# Fitting a nanobody to a bacterial four-helix bundle

This site on a bacterial four-helix bundle protein mixes oily side chains with polar amides, histidines and charges. A binder must cover the former without stranding the latter away from water or hydrogen-bond partners.

Target: MAGTIPERDWKIMKMASQNLLETFYKRINQQAIAILKEDTSSEHEKYLKLSQLMQNSNRMIGECFDDWRRSKLIVRLLALQHHGLLSPDLVDQLTEETQKTLKAFEEIRKEA

Starting nanobody: EVQLVESGGGLVQAGGSLRLSCVASGIILEYSRTAWYRQPPGNERDWVATIVNDSTSYADSVKGRFTVSRDNAKNTLYLQMNSLEPEDTATYYCWDNFFNIWGQGTLVTVSS

The two are predicted to dock like this:
């Protein structure tokens, strides 16, 4: 029972991770477009914001996707939740134990 | 400019209601973790509410009275404030975690 429950969550997230990363890249690209289309910004301001976007995106990729292994699953889930990449549909597929853990940490870390 | 702009502040009687708006330019709020903070006169900035994806959280002092929401089509964050108390008097700020950008704030004064 215990080993099966962690293994199910791991398999679900391992399968989902490619789509999550692709979704994240799409969001980064759309954000870059929004910066470039801002009609009251100087070209210098746009350049600086794009640089910030890439730096912040690399940090977030590290938090959510680097060192992807079973022992880090909860940490990765919390990071994905923090950055809004963990949809309710995906959470509903996880074990009840993991769902309770995510909810408990959300209450503890409710501040921004 | 790439920015957040708050509006909707003003003078209101205790027990009243007010809705604050935060319009984003060059920042896609749907993709970010965003929050409302407030700074009472002579005090430090306090966390009020956070929204990420569809998940919301609130400071204990505002639970049941305040509601944070987001309109993705308008790229606007809202704070609905009900049952206002004089202790809610503050400058209210919206904040974007991704870029670490603050709005300039909107003043809410609750008179007894």
């Amino acid at each position: 029972m215990a080993g099966t429950i962690p293994e199910r969550d791991w398999k679900i997230m391992k399968m989902a991770s490619q789509n999550l990363l692709e979704t994240f890249y799409k969001r980064i690209n759309q954000q870059a477009i929004a910066i470039l289309k801002e009609d009251t910004s100087s070209e210098h301001e746009k350049y600086l914001k794009l640089s910030q976007l890439m730096q912040n995106s690399n940090r977030m990729i590290g938090e959510c996707f680097d060192d992807w292994r079973r022992s880090k699953l909860i940490v990765r889930l919390l990071a994905l939740q923090h950055h809004g990449l963990l949809s309710p549909d995906l959470v509903d597929q996880l074990t009840e134990e993991t769902q309770k853990t995510l909810k408990a940490f959300e209450e503890i870390r409710k501040e921004a | 400019e790439v920015q957040l702009v708050e509006s909707g502040g003003g003078l209101v009687q205790a027990g009243g209601s007010l809705r604050l708006s935060c319009v984003a330019s060059g920042i896609i709020l749907e993709y970010s973790r965003t929050a409302w903070y407030r700074q009472p006169p002579g005090n430090e900035r306090d966390w009020v509410a956070t929204i990420v994806n569809d998940s919301t959280s609130y400071a204990d002092s505002v639970k049941g009275r305040f509601t944070v929401s987001r309109d993705n089509a308008k790229n606007t964050l809202y704070l609905q404030m009900n049952s206002l108390e004089p202790e809610d008097t503050a400058t209210y700020y919206c904040w974007d975690n991704f870029f670490n950008i603050w709005g300039q704030g909107t003043l809410v004064t609750v008179s007894s």

Numbering is sequential along each chain rather than following an antibody scheme. All structures and binding outcomes here are computed, not measured. Each round alters the running best, initially the starting nanobody, and only improvements carry forward.

## Round 1

Problem: What does I28A do in CDR1?

Solution: Computed binding falls sharply. Binder Ile28 rests against target Gln30, Gln31 and Ala34, and with alanine no reliable complex emerges. A methyl group probably covers too little of this helix.

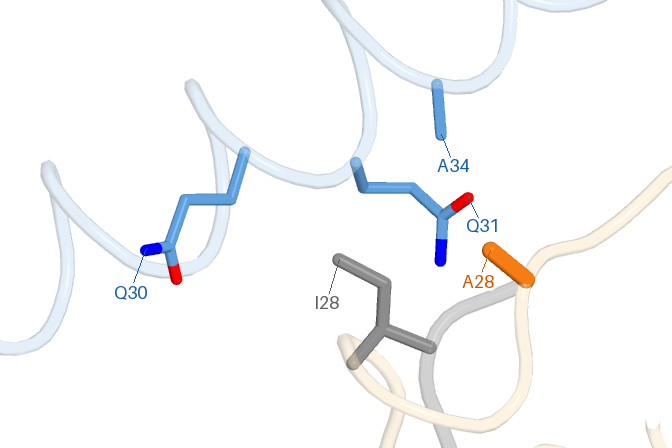
I28A near target Gln30, Gln31 and Ala34, with the old side chain gray, the new one orange and target residues blue. Each close-up shows one of several predicted models, with close polar atoms joined by dashes; only those that persist from model to model count as bonds in the text.

## Round 2

Problem: How do V52L in CDR2 and F99L in CDR3 fare together?

Solution: The pair scores far below the running best, with no dependable placement. Binder Val52 only grazes the target around His82, while Phe99 lies against target Ile35, Leu53 and their polar neighbours. Either change could be responsible.

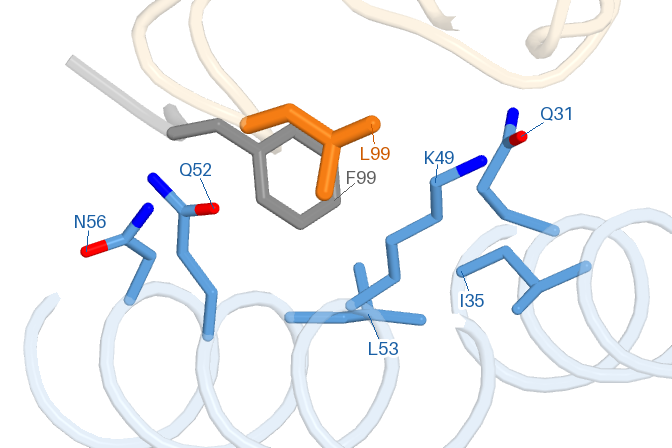
F99L with target Ile35, Lys49, Gln52 and Leu53.

## Round 3

Problem: What if F99L accompanies Y31L in CDR1?

Solution: This variant is expected to be a stronger binder and becomes the running best. Binder Leu31 keeps tyrosine's contacts with target Arg27 and Gln30. Leu99 retains target Ile35, Lys49 and Leu53 and the backbone hydrogen bond to Gln52. Neither change earns sole credit, but V52L now looks the likelier culprit in round 2.

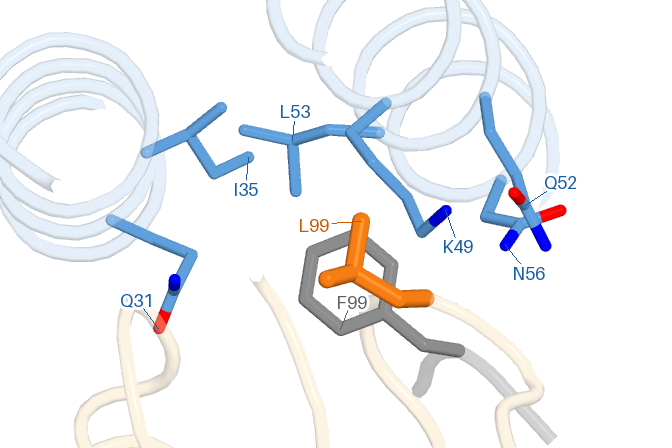
F99L among target Ile35, Lys49, Gln52 and Leu53.

## Round 4

Problem: What follows from N53T in CDR2 with N100Q in CDR3?

Solution: Computed binding goes down. Binder Thr53 touches target Gly84 but lacks asparagine's hydrogen bond to its backbone, while the longer Gln100 reaches target Asn56. Binder Gly26 also loses its bond to target Gln31. The added packing may not repay these losses.

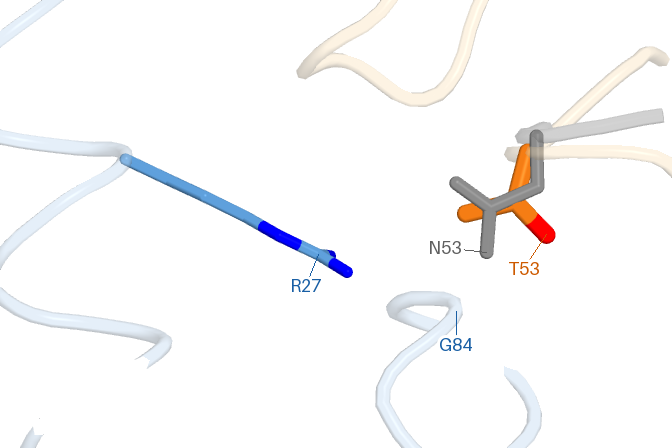
N53T beside target Arg27 and Gly84.

## Round 5

Problem: What is the effect of F98L in CDR3?

Solution: It is predicted to stabilize the complex and is kept. Leucine gives up the ring's contacts with target Phe24 and Arg27 but holds Ile28, Gln31, Leu53 and Met60, plus the backbone bond to Asn56. Binder Ile101 now meets target Lys49, so the smaller side chain may let the loop settle better.

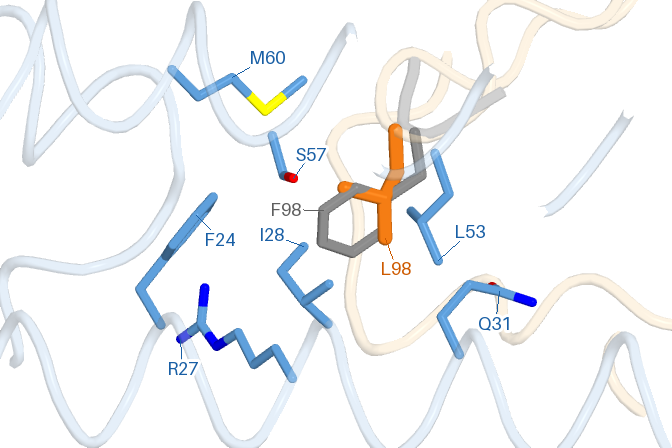
F98L with target Phe24, Ile28, Gln31, Leu53 and Met60.

## Round 6

Problem: Does S55H in CDR2 matter?

Solution: Computed binding holds level, so serine stays. Histidine preserves the hydrogen bond to target Glu106 and adds packing against it, apparently to little benefit.

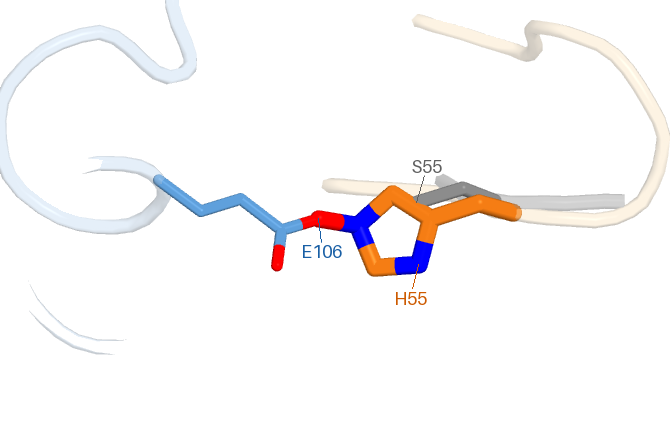
S55H next to target Glu106.

## Round 7

Problem: How does V52T in CDR2 compare?

Solution: It scores far below the running best, and the model finds no convincing complex. Binder Val52 merely brushes target His82, His83 and Gly84, so contacts do not explain this. Valine may instead support the loop's shape.

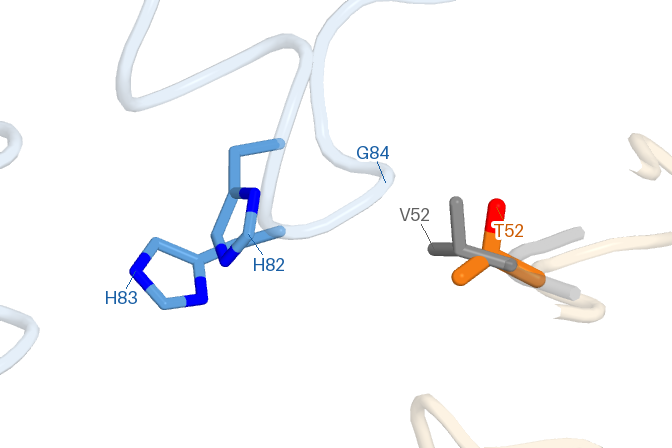
V52T near target His82, His83 and Gly84.

## Round 8

Problem: What happens with G26R and I28T in CDR1?

Solution: A much weaker binder is expected, with no trustworthy pose. Binder Gly26 and Ile28 each hydrogen-bond to target Gln31 through their backbones. Arginine could crowd the loop, or threonine could weaken packing on target Ala34; the effects cannot be separated.

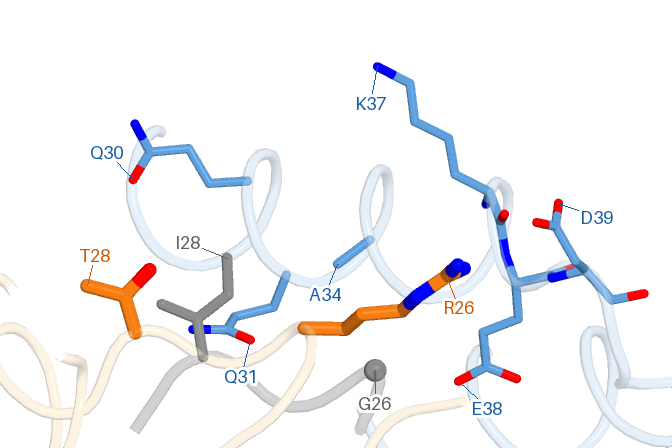
G26R and I28T with target Gln30, Gln31, Ala34 and Glu38.

## Round 9

Problem: Where does L99E in CDR3 lead?

Solution: Computed binding drops steeply, leaving the arrangement uncertain. Binder Leu99 covers target Ile35 and Leu53, where a carboxylate would probably lose water without finding a partner.

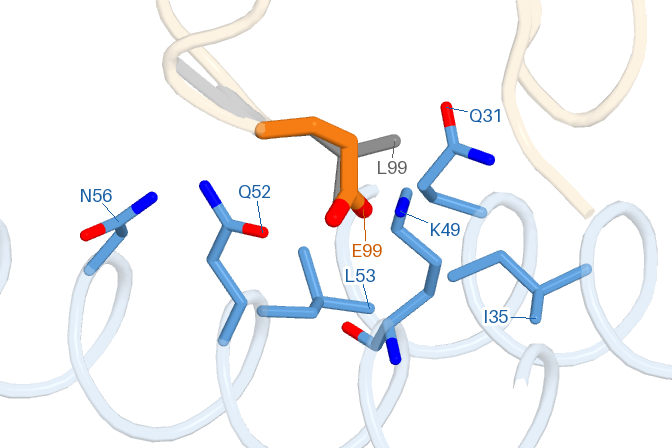
L99E overlaid on the earlier design's pose, near target Ile35, Lys49 and Leu53.

## Round 10

Problem: What does L31A do in CDR1?

Solution: It is predicted to destabilize the complex greatly, and no clear pose remains. Binder Leu31 leans on target Arg27 and Gln30, whose carbon stems offer packing that alanine is presumably too short to reach.

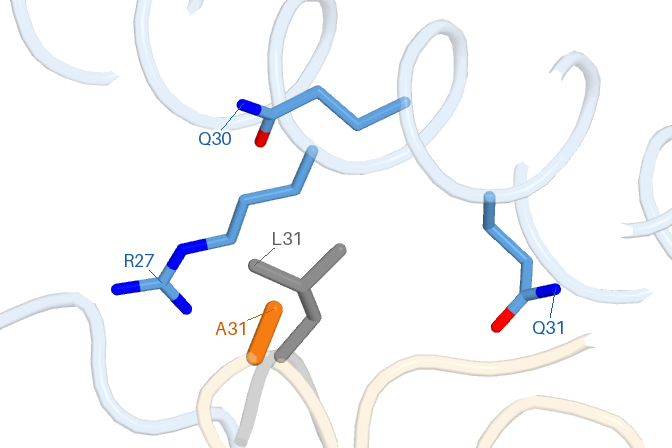
L31A overlaid on the earlier design's pose, beside target Arg27, Gln30 and Gln31.

## Round 11

Problem: How does L99P fare in CDR3?

Solution: The variant scores far below the running best and cannot be placed reliably. Binder Leu99 combines hydrophobic packing with a backbone bond to target Gln52. Proline, short, rigid and lacking an amide hydrogen, could disrupt either.

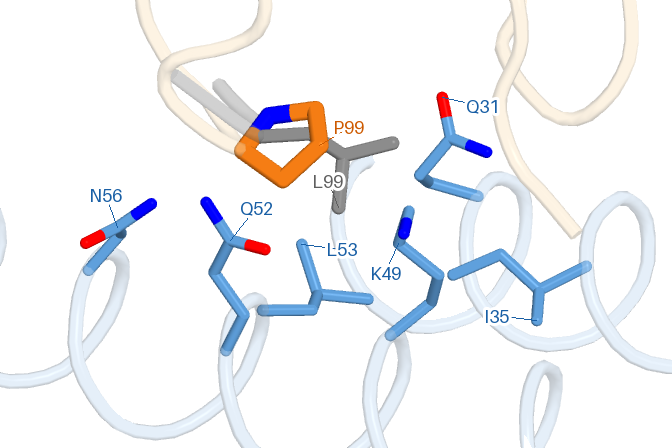
L99P overlaid on the earlier design's pose, with target Ile35, Gln52 and Leu53.

## Round 12

Problem: What comes of S55N in CDR2 with L98S in CDR3?

Solution: Computed binding goes far down. Binder Asn55 loses the bond to target Glu106. Ser98 hydrogen-bonds to target Gln31 but abandons packing on target Ile28, Leu53 and Met60. Uncovering that oily patch is a plausible cause, though neither change is tested alone.

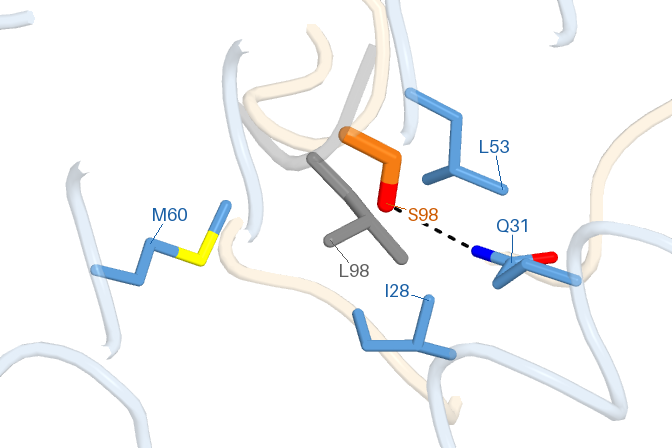
L98S with target Ile28, Gln31, Leu53 and Met60.

## Round 13

Problem: And L99T in CDR3?

Solution: It is expected to be a far weaker binder, without a credible pose. Threonine is shorter and more polar than leucine, so it likely covers target Ile35 and Leu53 poorly.

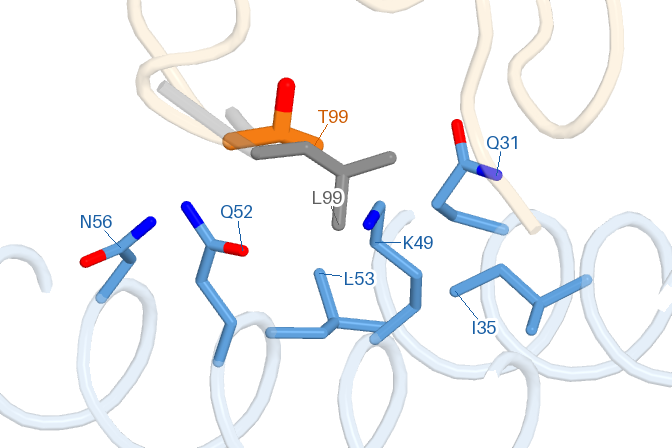
L99T overlaid on the earlier design's pose, near target Gln31, Ile35 and Leu53.

## Round 14

Problem: What is the effect of N97E in CDR3?

Solution: Computed binding goes up, making this the running best. Binder Asn97 hardly reaches the target, whereas glutamate lies against target Met60 and hydrogen-bonds to His82 and His83. Its extra length and acceptor oxygens seem well matched to these histidines, despite some packing lost elsewhere.

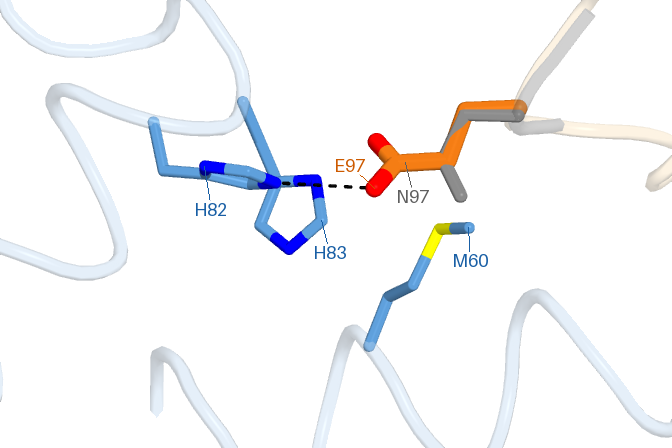
N97E with target Met60, His82 and His83.

## Round 15

Problem: How does N53S in CDR2 compare?

Solution: It scores about even with the running best and is set aside. Serine loses the hydrogen bond to target Gly84, while binder Val52 gains contact with target His83. That bond appears dispensable, so its loss alone probably does not explain round 4.

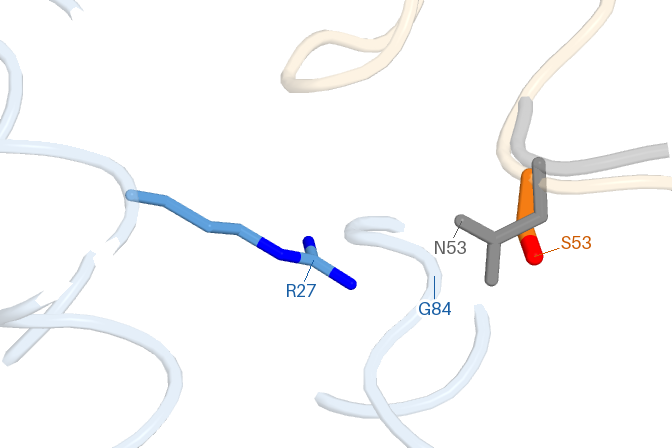
N53S near target Arg27 and Gly84.

## Round 16

Problem: What does Y58H do in CDR2?

Solution: Computed binding is essentially unchanged, and tyrosine stays. Neither side chain makes lasting contact with the target.

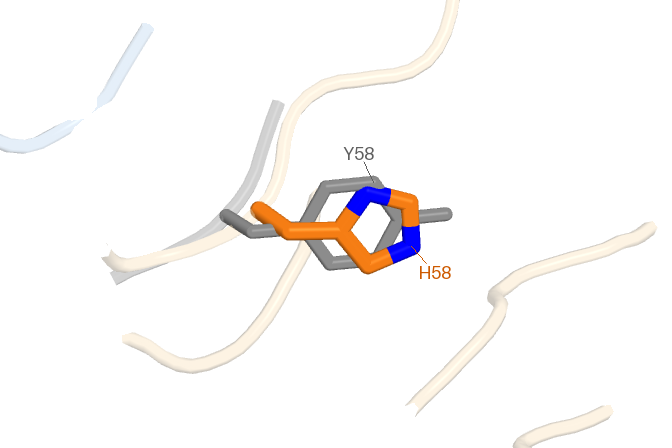
Y58H, with no target residue close enough to draw.

## Round 17

Problem: How do E97K and L99F fare together in CDR3?

Solution: They are predicted to destabilize the complex severely, leaving no reliable pose. Lysine cannot accept hydrogen bonds from target His82 and His83 as glutamate can. The starting nanobody accommodates Phe99, so suspicion falls on Lys97, although the ring may fit this altered loop poorly.

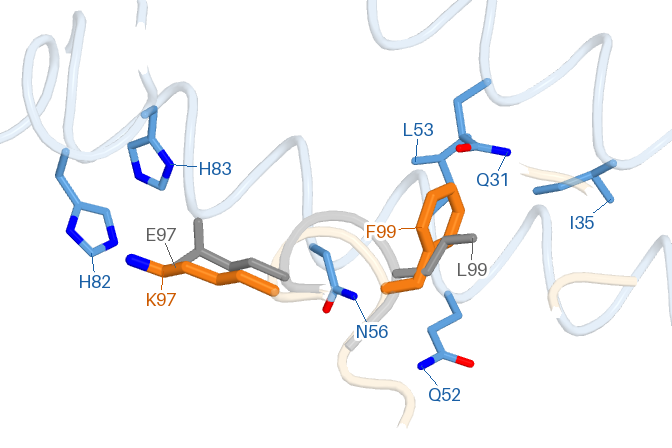
E97K and L99F overlaid on the earlier design's pose, with target Ile35, Leu53, His82 and His83.

## Round 18

Problem: What follows from I28Y in CDR1?

Solution: A weaker binder is expected. Tyrosine keeps the contact with target Ala34 and the backbone bond to Gln31, but binder Val2 and Leu99 lose backbone bonds to target Ser41 and Asn56, respectively. The bulkier ring may shift the nanobody.

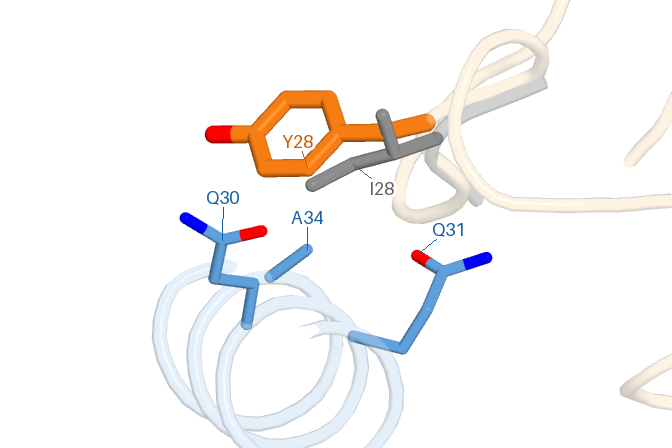
I28Y beside target Gln30, Gln31 and Ala34.

## Round 19

Problem: What happens with G26P in CDR1?

Solution: Computed binding stays about the same, so glycine remains. Proline trades the backbone bond to target Gln31 for packing on Ala34 and Glu38, apparently an even exchange.

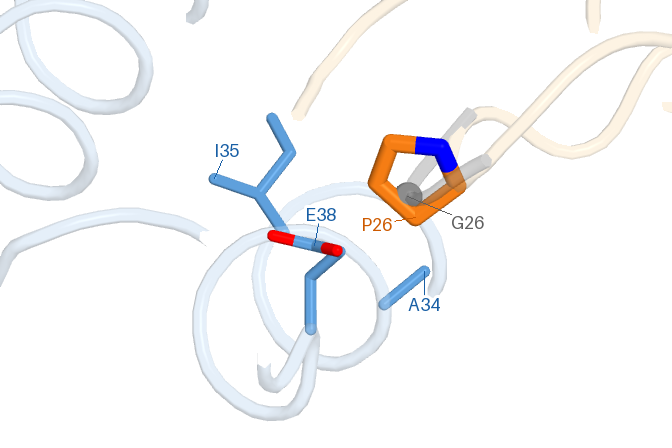
G26P with target Ala34, Ile35 and Glu38.

## What the target asks of a binder

The best design overall comes from round 14 and carries Y31L, N97E, F98L and F99L. It scores far above the start, with a confidently modelled interface.

Final nanobody: EVQLVESGGGLVQAGGSLRLSCVASGIILELSRTAWYRQPPGNERDWVATIVNDSTSYADSVKGRFTVSRDNAKNTLYLQMNSLEPEDTATYYCWDELLNIWGQGTLVTVSS

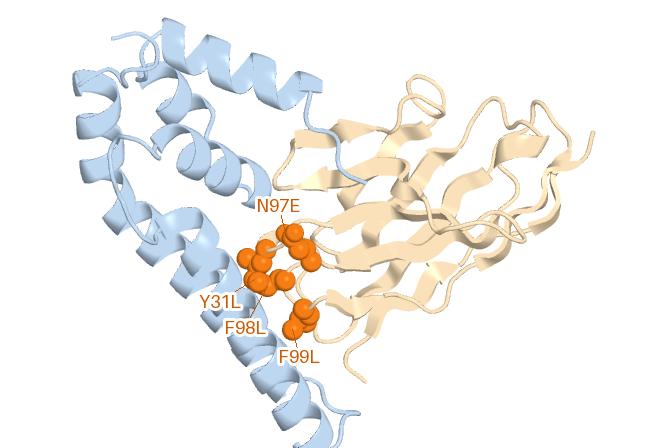
The final complex, with the target pale blue, the binder pale orange and side chains differing from the start as orange spheres.

The predictions favor a CDR3 with leucines at 98 and 99, covering target Ile35, Leu53 and Met60 while their backbones bond to Gln52 and Asn56. Beside them, glutamate at binder position 97 suits target His82 and His83. In CDR1, they favor isoleucine at 28 against target Ala34 and leucine at 31 along target Arg27 and Gln30. Binder Val52 is best retained despite its slight contact, whereas positions 26, 53, 55 and 58 each tolerate an alternative.

The predictions argue against alanine at binder positions 28 or 31, tyrosine at 28, threonine at 52, and glutamate, threonine or proline at 99. Lysine at 97 and serine at 98 are also suspect, though each appears only alongside another change.